# Mutating a nanobody against proteasome assembly chaperone 3

The target is proteasome assembly chaperone 3 from Chlorophyta.

Target sequence: MAEAFPLRTQQFEATIAGVTTSFLLTAYADRILVVATQLGTLGTVLQARAEAALDSPASYSVDALLGRRGEPALDLAARRLAEELAAAGCRRPLLLCLGLREHSLAVVRPLVEAVLSHPVW

Starting nanobody, numbered sequentially along the chain: QVKLEESGGGLVQAGGSLRLSCAASGRTFSILEMGWFRQTPGKERELVAAILWQLGLTHYADSVKGRFTISRDNAKSTVYLQMNSLKPEDTAVYYCAALLLTSLSKYWGPGTQVTVSS

A model of the two together, with the target as the first chain:
Amino acid sequence: MAEAFPLRTQQFEATIAGVTTSFLLTAYADRILVVATQLGTLGTVLQARAEAALDSPASYSVDALLGRRGEPALDLAARRLAEELAAAGCRRPLLLCLGLREHSLAVVRPLVEAVLSHPVW
Amino acid sequence: QVKLEESGGGLVQAGGSLRLSCAASGRTFSILEMGWFRQTPGKERELVAAILWQLGLTHYADSVKGRFTISRDNAKSTVYLQMNSLKPEDTAVYYCAALLLTSLSKYWGPGTQVTVSS
């Protein structure tokens, strides 16, 4: 007997900048996992978390846990999603896995829109 | 495709320990995450612990934090659950699960019974 998956999860495909992209969003008790892959790989992994020591909700740290550091478009994706999580009342850090063909705003902007249209928070 | 095989379940007295193992075979290079879920009769399957494969990042249900430890052996494509300080409430069928990157599909093992007697 098949059981429903016990975690809040959204899985879908969307065309992002002309490329079929597979998405998986999962809510864990201690973090939100977002995977978007065009290449079937994990790619770059970023973690975004709110700076709890400041009274400014716009202060987020973004760390590259895997892959190249200093990718402005990917950093923007992580920050934008973390801001929307915080706006929705979700204090869990974001773990963002991006297996993309190119790291540009042309890809990141529609990618972020697709993720935000399927919330698990 | 991946096949999962659990072992290590059984009967143990409260306060005791068990170690579950789950070996993955097949296309294991694309594993994103592996973990353990449990189910008691009449209830939904619940997360116990999960490990994000490449990074080793772990997640735990609040009810098992400090008592259970998930770990992995990359070379053997095997995930372990060390269960200490077991309580009767931990009695359940424990299922191994894997989530793969290439298909984003979830695979389940057949499950192994853990019974904790008072």
């Amino acid at each position: 007997m098949a059981e429903a998956f016990p975690l809040r999860t959204q899985q879908f495909e969307a065309t992002i900048a002309g490329v079929t992209t597979s998405f998986l969003l999962t809510a864990y008790a201690d973090r939100i996992l977002v995977v978007a892959t065009q290449l079937g790989t994990l790619g770059t992994v970023l973690q975004a978390r709110a700076e709890a020591a400041l009274d400014s909700p716009a202060s987020y740290s973004v760390d590259a846990l895997l892959g190249r550091r200093g990718e402005p478009a990917l950093d923007l994706a992580a920050r934008r999603l973390a801001e929307e999580l915080a706006a929705a009342g979700c204090r869990r850090p974001l773990l963002l896995c991006l297996g993309l063909r190119e790291h540009s705003l042309a890809v990141v902007r529609p990618l972020v829109e697709a993720v935000l249209s399927h919330p698990v928070w | 495709q991946v096949k999962l095989e659990e072992s290590g379940g059984g009967l143990v007295q409260a306060g005791g320990s068990l170690r579950l193992s789950c070996a993955a075979s097949g296309r294991t290079f694309s594993i994103l995450e592996m973990g353990w879920f449990r189910q008691t009769p009449g209830k939904e399957r619940e997360l116990v612990a999960a490990i994000l494969w490449q990074l080793g990042l772990t997640h735990y249900a609040d009810s098992v934090k400090g008592r259970f430890t998930i770990s992995r052996d990359n070379a053997k494509s095997t995930v372990y659950l060390q269960m200490n300080s077991l309580k009767p409430e931990d009695t359940a069928v424990y299922y191994c699960a894997a989530l793969l990157l290439t298909s984003l599909s979830k695979y389940w093992g057949p499950g192994t019974q853990v019974t904790v007697s008072s």

All structures and effects on binding described here come from computational prediction, not from laboratory measurement.

## Step 1: E33N + L104G

The starting binder is the first reference. Its E33, in CDR1, hydrogen-bonds to target Y28, while its L104, in CDR3, lies against target S22, F23 and L24 and makes a backbone hydrogen bond to Q11. Against the target, E33N + L104G is predicted to make for a worse binder, and it is dropped. The variant cannot be placed reliably on the target. Either the lost charge or the lost leucine side chain could be responsible.

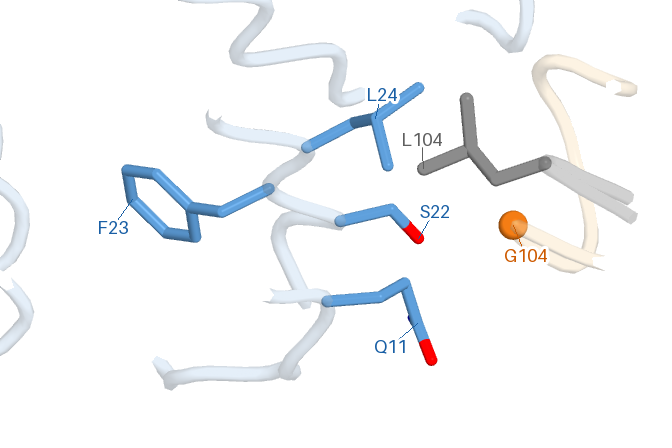
Binder mutation L104G, with the old residue in gray, the new one in orange, and target Q11, S22, F23 and L24 in blue. In every panel, a dashed line is a polar contact in that particular model; only those that persist from model to model count as bonds in the text.

## Step 2: E33D

This mutation shortens the binder glutamate that bonds to target Y28 by one methylene group. As a result of E33D, predicted affinity is lost, so E33 stays. No dependable binding mode emerges. Since aspartate keeps the charge, the carboxylate probably also needs enough reach to meet the tyrosine.

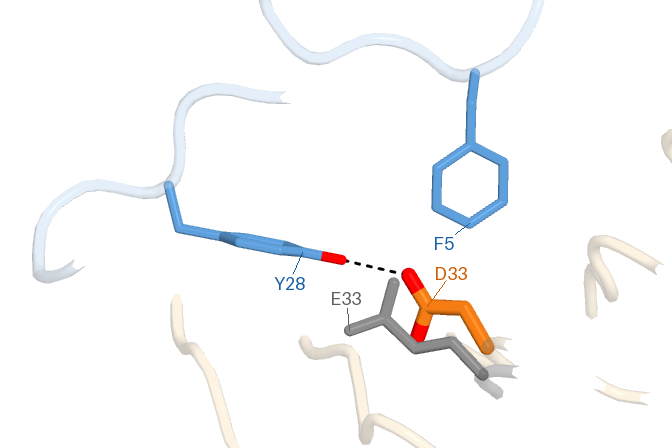
Binder mutation E33D with target F5 and Y28.

## Step 3: L101T

Binder L101, in CDR3, rests on target loop residues T41 and L42. Following L101T, predicted affinity is roughly maintained, and the reference is unchanged. Threonine still touches L42 and hydrogen-bonds to the backbone of target G40. Elsewhere, binder L32 gains target V35, binder F37 loses target F5 and P6, and binder K106 also leaves F5. These gains and losses may offset one another.

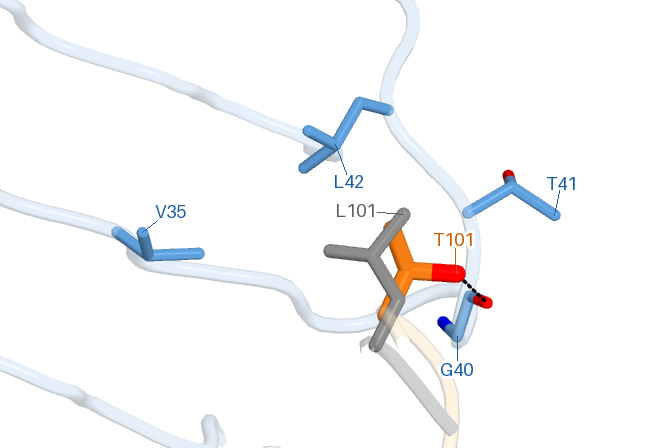
Binder mutation L101T with target V35, G40, T41 and L42.

## Step 4: L55V + L99I

Binder L55, in CDR2, contacts target V45 and L65, and binder L99, in CDR3, contacts target L24. Versus the reference, the L55V + L99I variant is predicted to be much the stronger binder, and it becomes the new reference. Both residues keep their partners, while binder L32 and L52 gain contact with target V35 and L95, respectively. The β-branched side chains may seat the loops better on the target's hydrophobic strands, but their separate contributions are unknown.

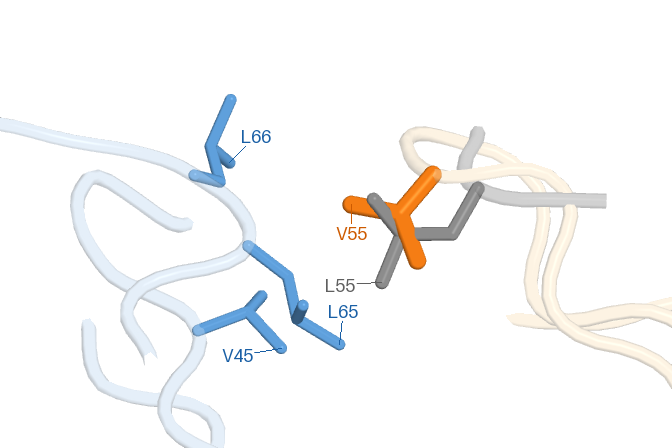
Binder mutation L55V with target V45, L65 and L66.

## Step 5: K106R

Binder K106, near the end of CDR3, leans on target F5. The computed binding verdict for K106R is an improvement, and the mutation joins the reference. Arginine touches the same residue, so the contacts alone do not explain the gain. Its flat guanidinium group may suit the aromatic ring better than the amine of lysine does.

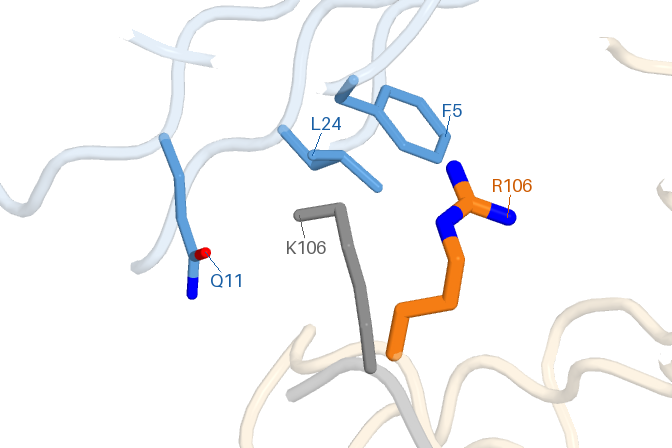
Binder mutation K106R with target F5, Q11 and L24.

## Step 6: L104I

Binder L104 covers target strand residues S22, F23 and L24. Exchanging it for its isomer isoleucine makes for a worse binder in the prediction, so leucine stays. I104 keeps L24 and meets target Q11 through packing and a backbone hydrogen bond, but leaves S22 and F23. Q11 also gains a hydrogen bond from binder R106 and loses one from the backbone of binder S103. Branching nearer the backbone seems to fit this surface less well.

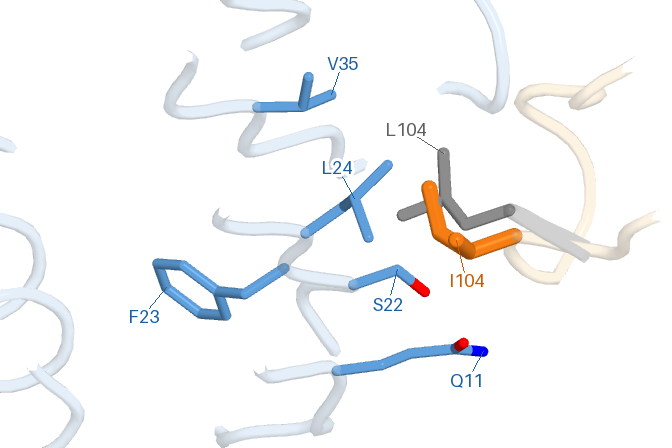
Binder mutation L104I with target Q11, S22, F23, L24 and V35.

## Step 7: V55L + S105R

Binder V55 sits against target V45 and L65, and binder S105, in CDR3, only grazes target Q11. As a result of V55L + S105R, predicted affinity is gained, and both mutations enter the reference.

The restored L55 lightly brushes target V45, L66 and L95, and R105 has no persistent partner. Binder L104 gains target V35, while binder F37, L52 and L57 lose their packing against target P6, L95 and R31, respectively. These shifts offer no clear explanation, and neither mutation can take the credit alone.

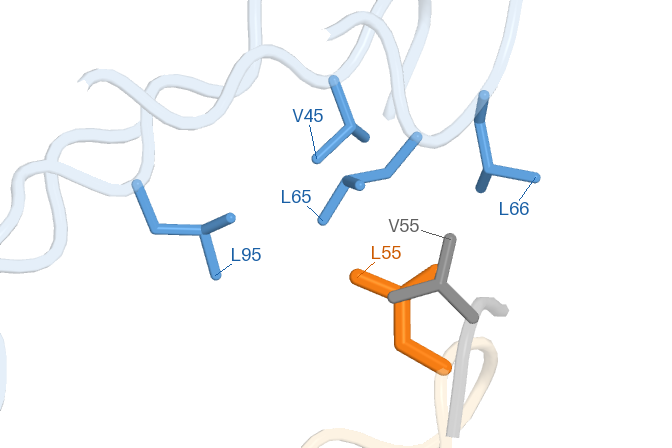
Binder mutation V55L with target V45, L65, L66 and L95.

## Step 8: E33Y + A50V

Binder E33 hydrogen-bonds to target Y28, which binder A50, in CDR2, just reaches. Following E33Y + A50V, modelled affinity decreases sharply, and the reference stands. The bound arrangement is too uncertain to reveal new contacts. Removing the carboxylate may be costly, and two larger side chains could also crowd Y28.

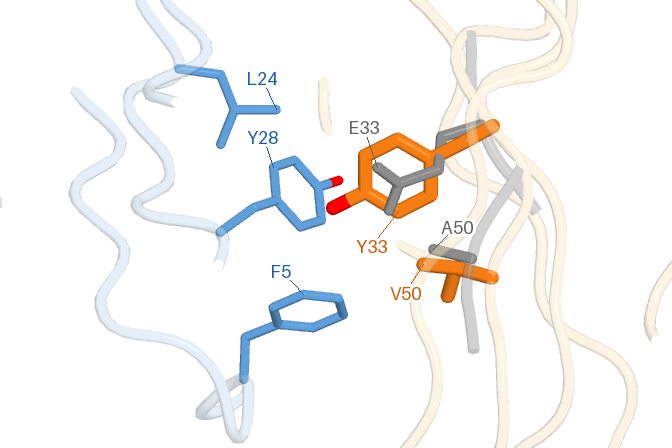
Binder mutations E33Y + A50V with target F5, L24 and Y28.

## Step 9: L32W + L104A

Binder L32, in CDR1, touches target V35, as does binder L104, which also spans target S22, F23 and L24. Versus the reference, the L32W + L104A variant is expected to be by far the weaker binder, and it is set aside. It finds no well-defined position on the target. Tryptophan may be too bulky, alanine too small to cover the strand, or both.

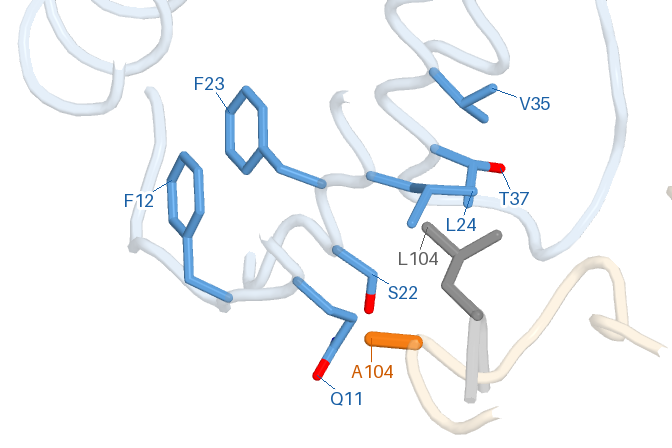
Binder mutation L104A, laid onto the earlier design's pose, with target residues including S22, F23, L24 and V35.

## Step 10: L101I

Binder L101 lies against target T41 and L42. For L101I, the predicted binding verdict is about steady, and the reference keeps leucine. Isoleucine holds both contacts and adds target G40, while binder L32 loses target V35. Together with the threonine result, this suggests that the target loop accepts several shapes of medium-sized side chain.

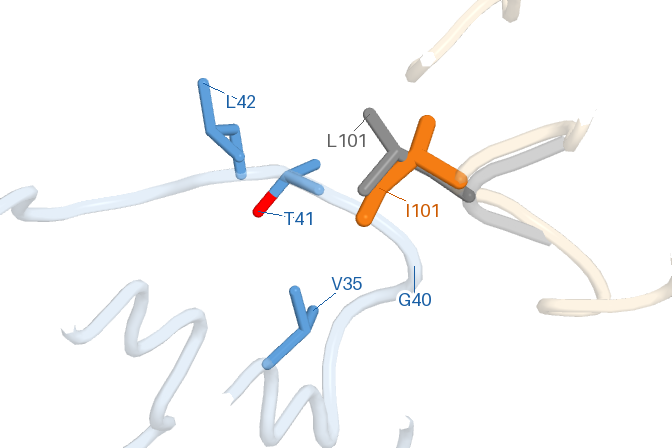
Binder mutation L101I with target V35, G40, T41 and L42.

## Step 11: L101G

Here the same binder side chain, resting on target T41 and L42, is removed altogether. Against the target, L101G is predicted to make for a far worse binder, and it is discarded. Glycine only skims target T37 and G40. Binder L32 and L52 now touch target L42, and binder H59 loses its hydrogen bond to target R31. Position 101 probably needs some bulk against the target loop, although glycine's flexibility may also unsettle CDR3.

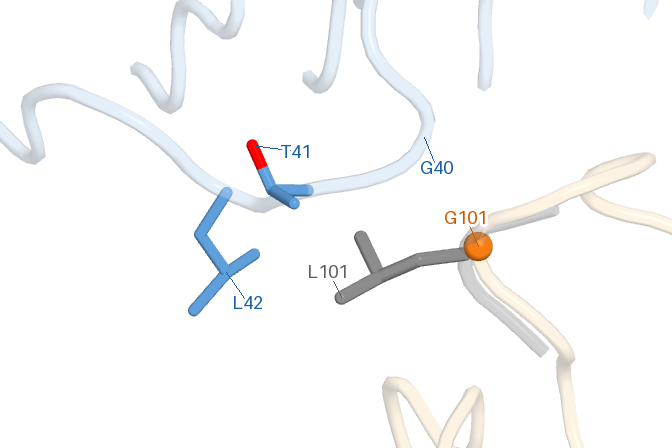
Binder mutation L101G with target G40, T41 and L42.

## Step 12: E33L + L104V

Binder E33 supplies the hydrogen bond to target Y28, and binder L104 the packing against target S22, F23, L24 and V35. As a result of E33L + L104V, a great deal of computed affinity is lost, and neither mutation is kept. The model settles on no convincing complex. The side chain of leucine cannot hydrogen-bond, and valine has less reach than the residue it replaces, so both may contribute.

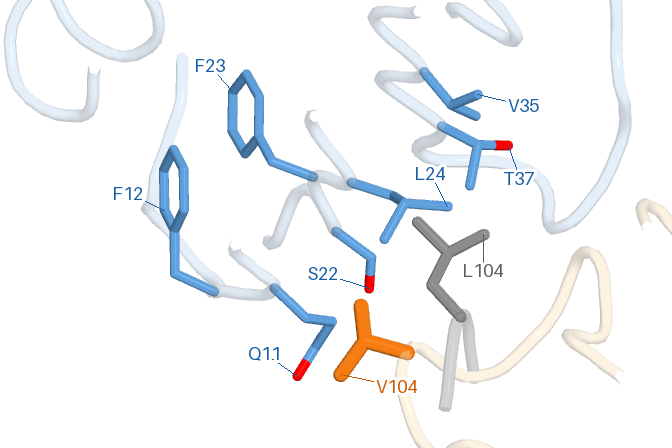
Binder mutation L104V, overlaid on the earlier design's pose, with target residues including S22, F23, L24 and V35.

## Step 13: H59G + L101N

Binder H59, in CDR2, lies against target Y28 and hydrogen-bonds to target R31, while binder L101 meets target T41 and L42. Following H59G + L101N, predicted affinity decreases steeply, leaving the reference in place. The variant's placement is unreliable. Glycine removes the imidazole ring, and asparagine brings a polar amide to a partly hydrophobic site. Since polar threonine is tolerated at 101, polarity there is unlikely to be the whole explanation.

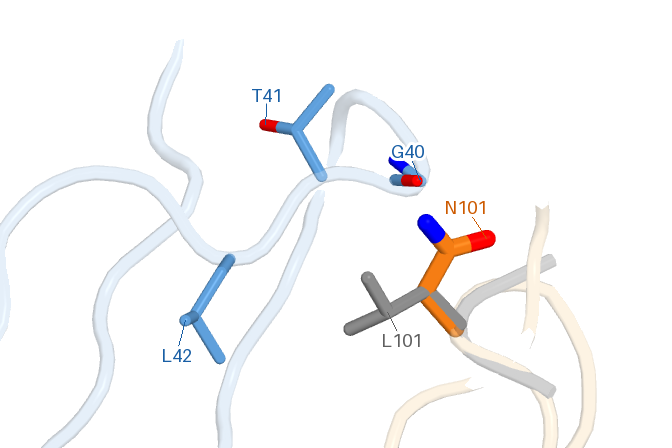
Binder mutation L101N, laid onto the earlier design's pose, with target G40, T41 and L42.

## Step 14: E33L + L57F

Binder E33 bonds to target Y28, whereas binder L57, in CDR2, makes only glancing contact with target R31 and L95. Versus the reference, the E33L + L57F variant is modelled as much the weaker binder and is dropped. No trustworthy contacts can be assigned. The mutation shared with step 12, E33L, is a plausible cause, though a cost from phenylalanine cannot be excluded.

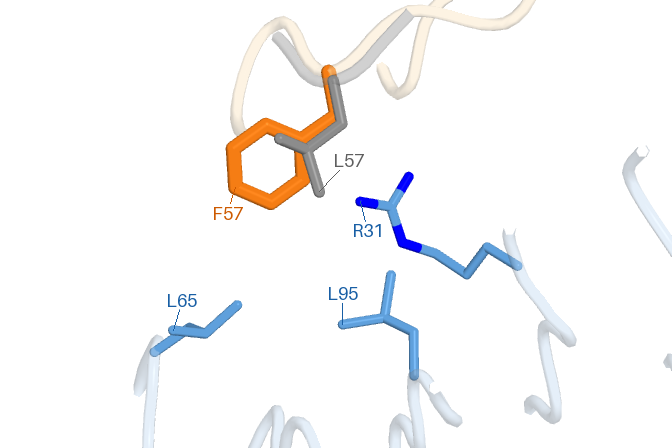
Binder mutation L57F, overlaid on the earlier design's pose, with target R31, L65 and L95.

## Step 15: Q54F + L55I

In the binder's CDR2, Q54 rests on target L42, and L55 brushes target V45, L66 and L95. Predicted binding is worsened by Q54F + L55I, so the reference holds. F54 finds no lasting partner, I55 only grazes target V45 and L65, and binder L32 loses target V35. The added hydrophobic surface apparently fails to turn into useful packing.

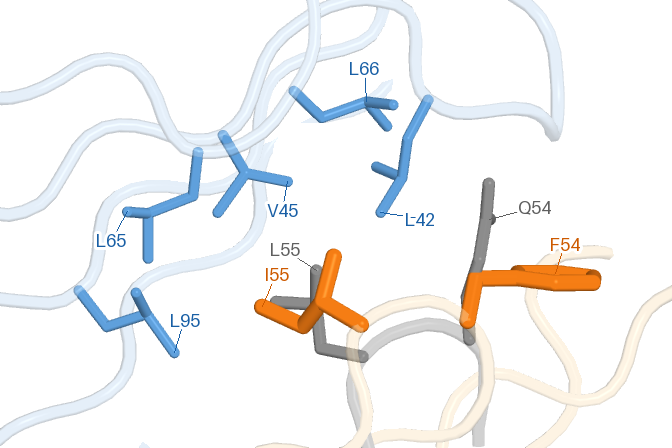
Binder mutations Q54F + L55I with target L42, V45, L65, L66 and L95.

## Step 16: E33W + L57Y

Aromatic residues replace binder E33, the partner of target Y28, and binder L57, at the fringe of target R31 and L95. Against the target, E33W + L57Y is expected to make for a far worse binder, and it is not adopted. How this variant would sit is unclear. The result fits a need for glutamate at 33, but either ring might also obstruct the interface.

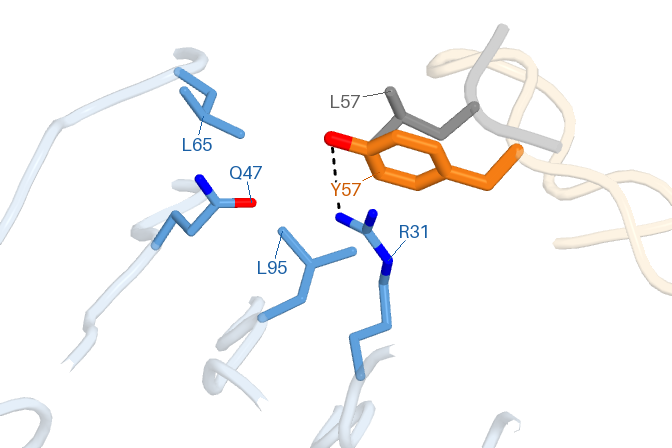
Binder mutation L57Y with target R31, Q47, L65 and L95.

## Step 17: E33M

Binder E33, hydrogen-bonded to target Y28, becomes methionine, which is similarly long and flexible but uncharged. As a result of E33M, much predicted affinity is lost, and glutamate remains. No reliable bound structure is found. Because this mutation stands alone, it suggests that length cannot substitute for the carboxylate, just as E33D suggests that charge cannot substitute for length.

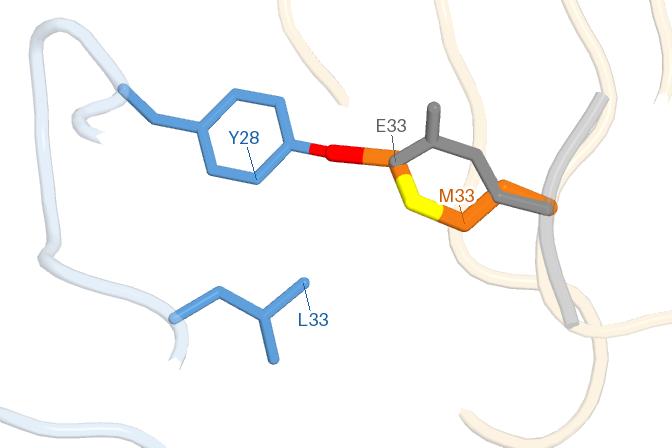
Binder mutation E33M with target Y28 and L33.

## The final design

The best design is the reference established in step 7. It carries L99I + S105R + K106R, position 55 having returned to leucine. It is predicted to bind far better than the starting nanobody, and its interface is modelled with confidence.

Final sequence: QVKLEESGGGLVQAGGSLRLSCAASGRTFSILEMGWFRQTPGKERELVAAILWQLGLTHYADSVKGRFTISRDNAKSTVYLQMNSLKPEDTAVYYCAAILLTSLRRYWGPGTQVTVSS

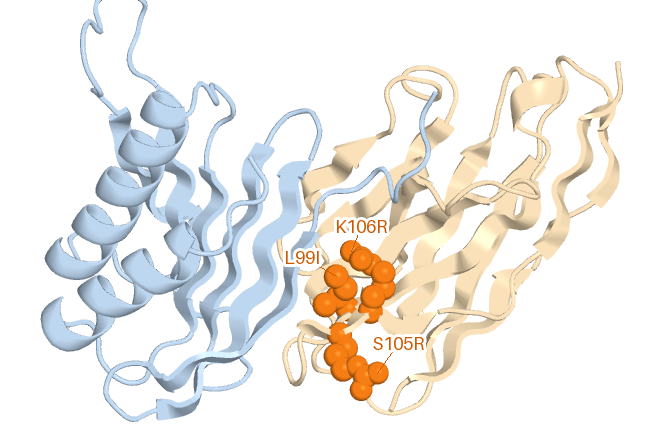
The whole final complex, with the target in pale blue, the binder in pale orange and the side chains of L99I + S105R + K106R as orange spheres.

## What this target wants from a binder

The predictions favor a polar anchor alongside closely fitted aliphatic packing. The anchor is binder E33, hydrogen-bonded to target Y28, with binder H59 touching the same tyrosine and bonding to target R31. Every variant that replaces E33 fares worse.

On the target's strands, the favored binder has leucine at 104 against target S22, F23, L24 and V35. Binder I99, L32 and L52 meet target L24, V35 and L33, respectively, and binder framework residues F37 and L47 cover target L7. At the target loop containing T41 and L42, binder position 101 does about equally well with leucine, isoleucine or threonine. Arginine is preferred to lysine at binder position 106, although it has no firm contact in the final model, while I99 and R105 are supported only as members of pairs.

In the binder, the predictions argue against shortening or neutralizing E33, placing isoleucine at 104, or placing glycine at 101. Smaller residues at 104, glycine at 59, and aromatic residues at 32, 33, 54 or 57 also call for caution, though each is seen only alongside a second mutation.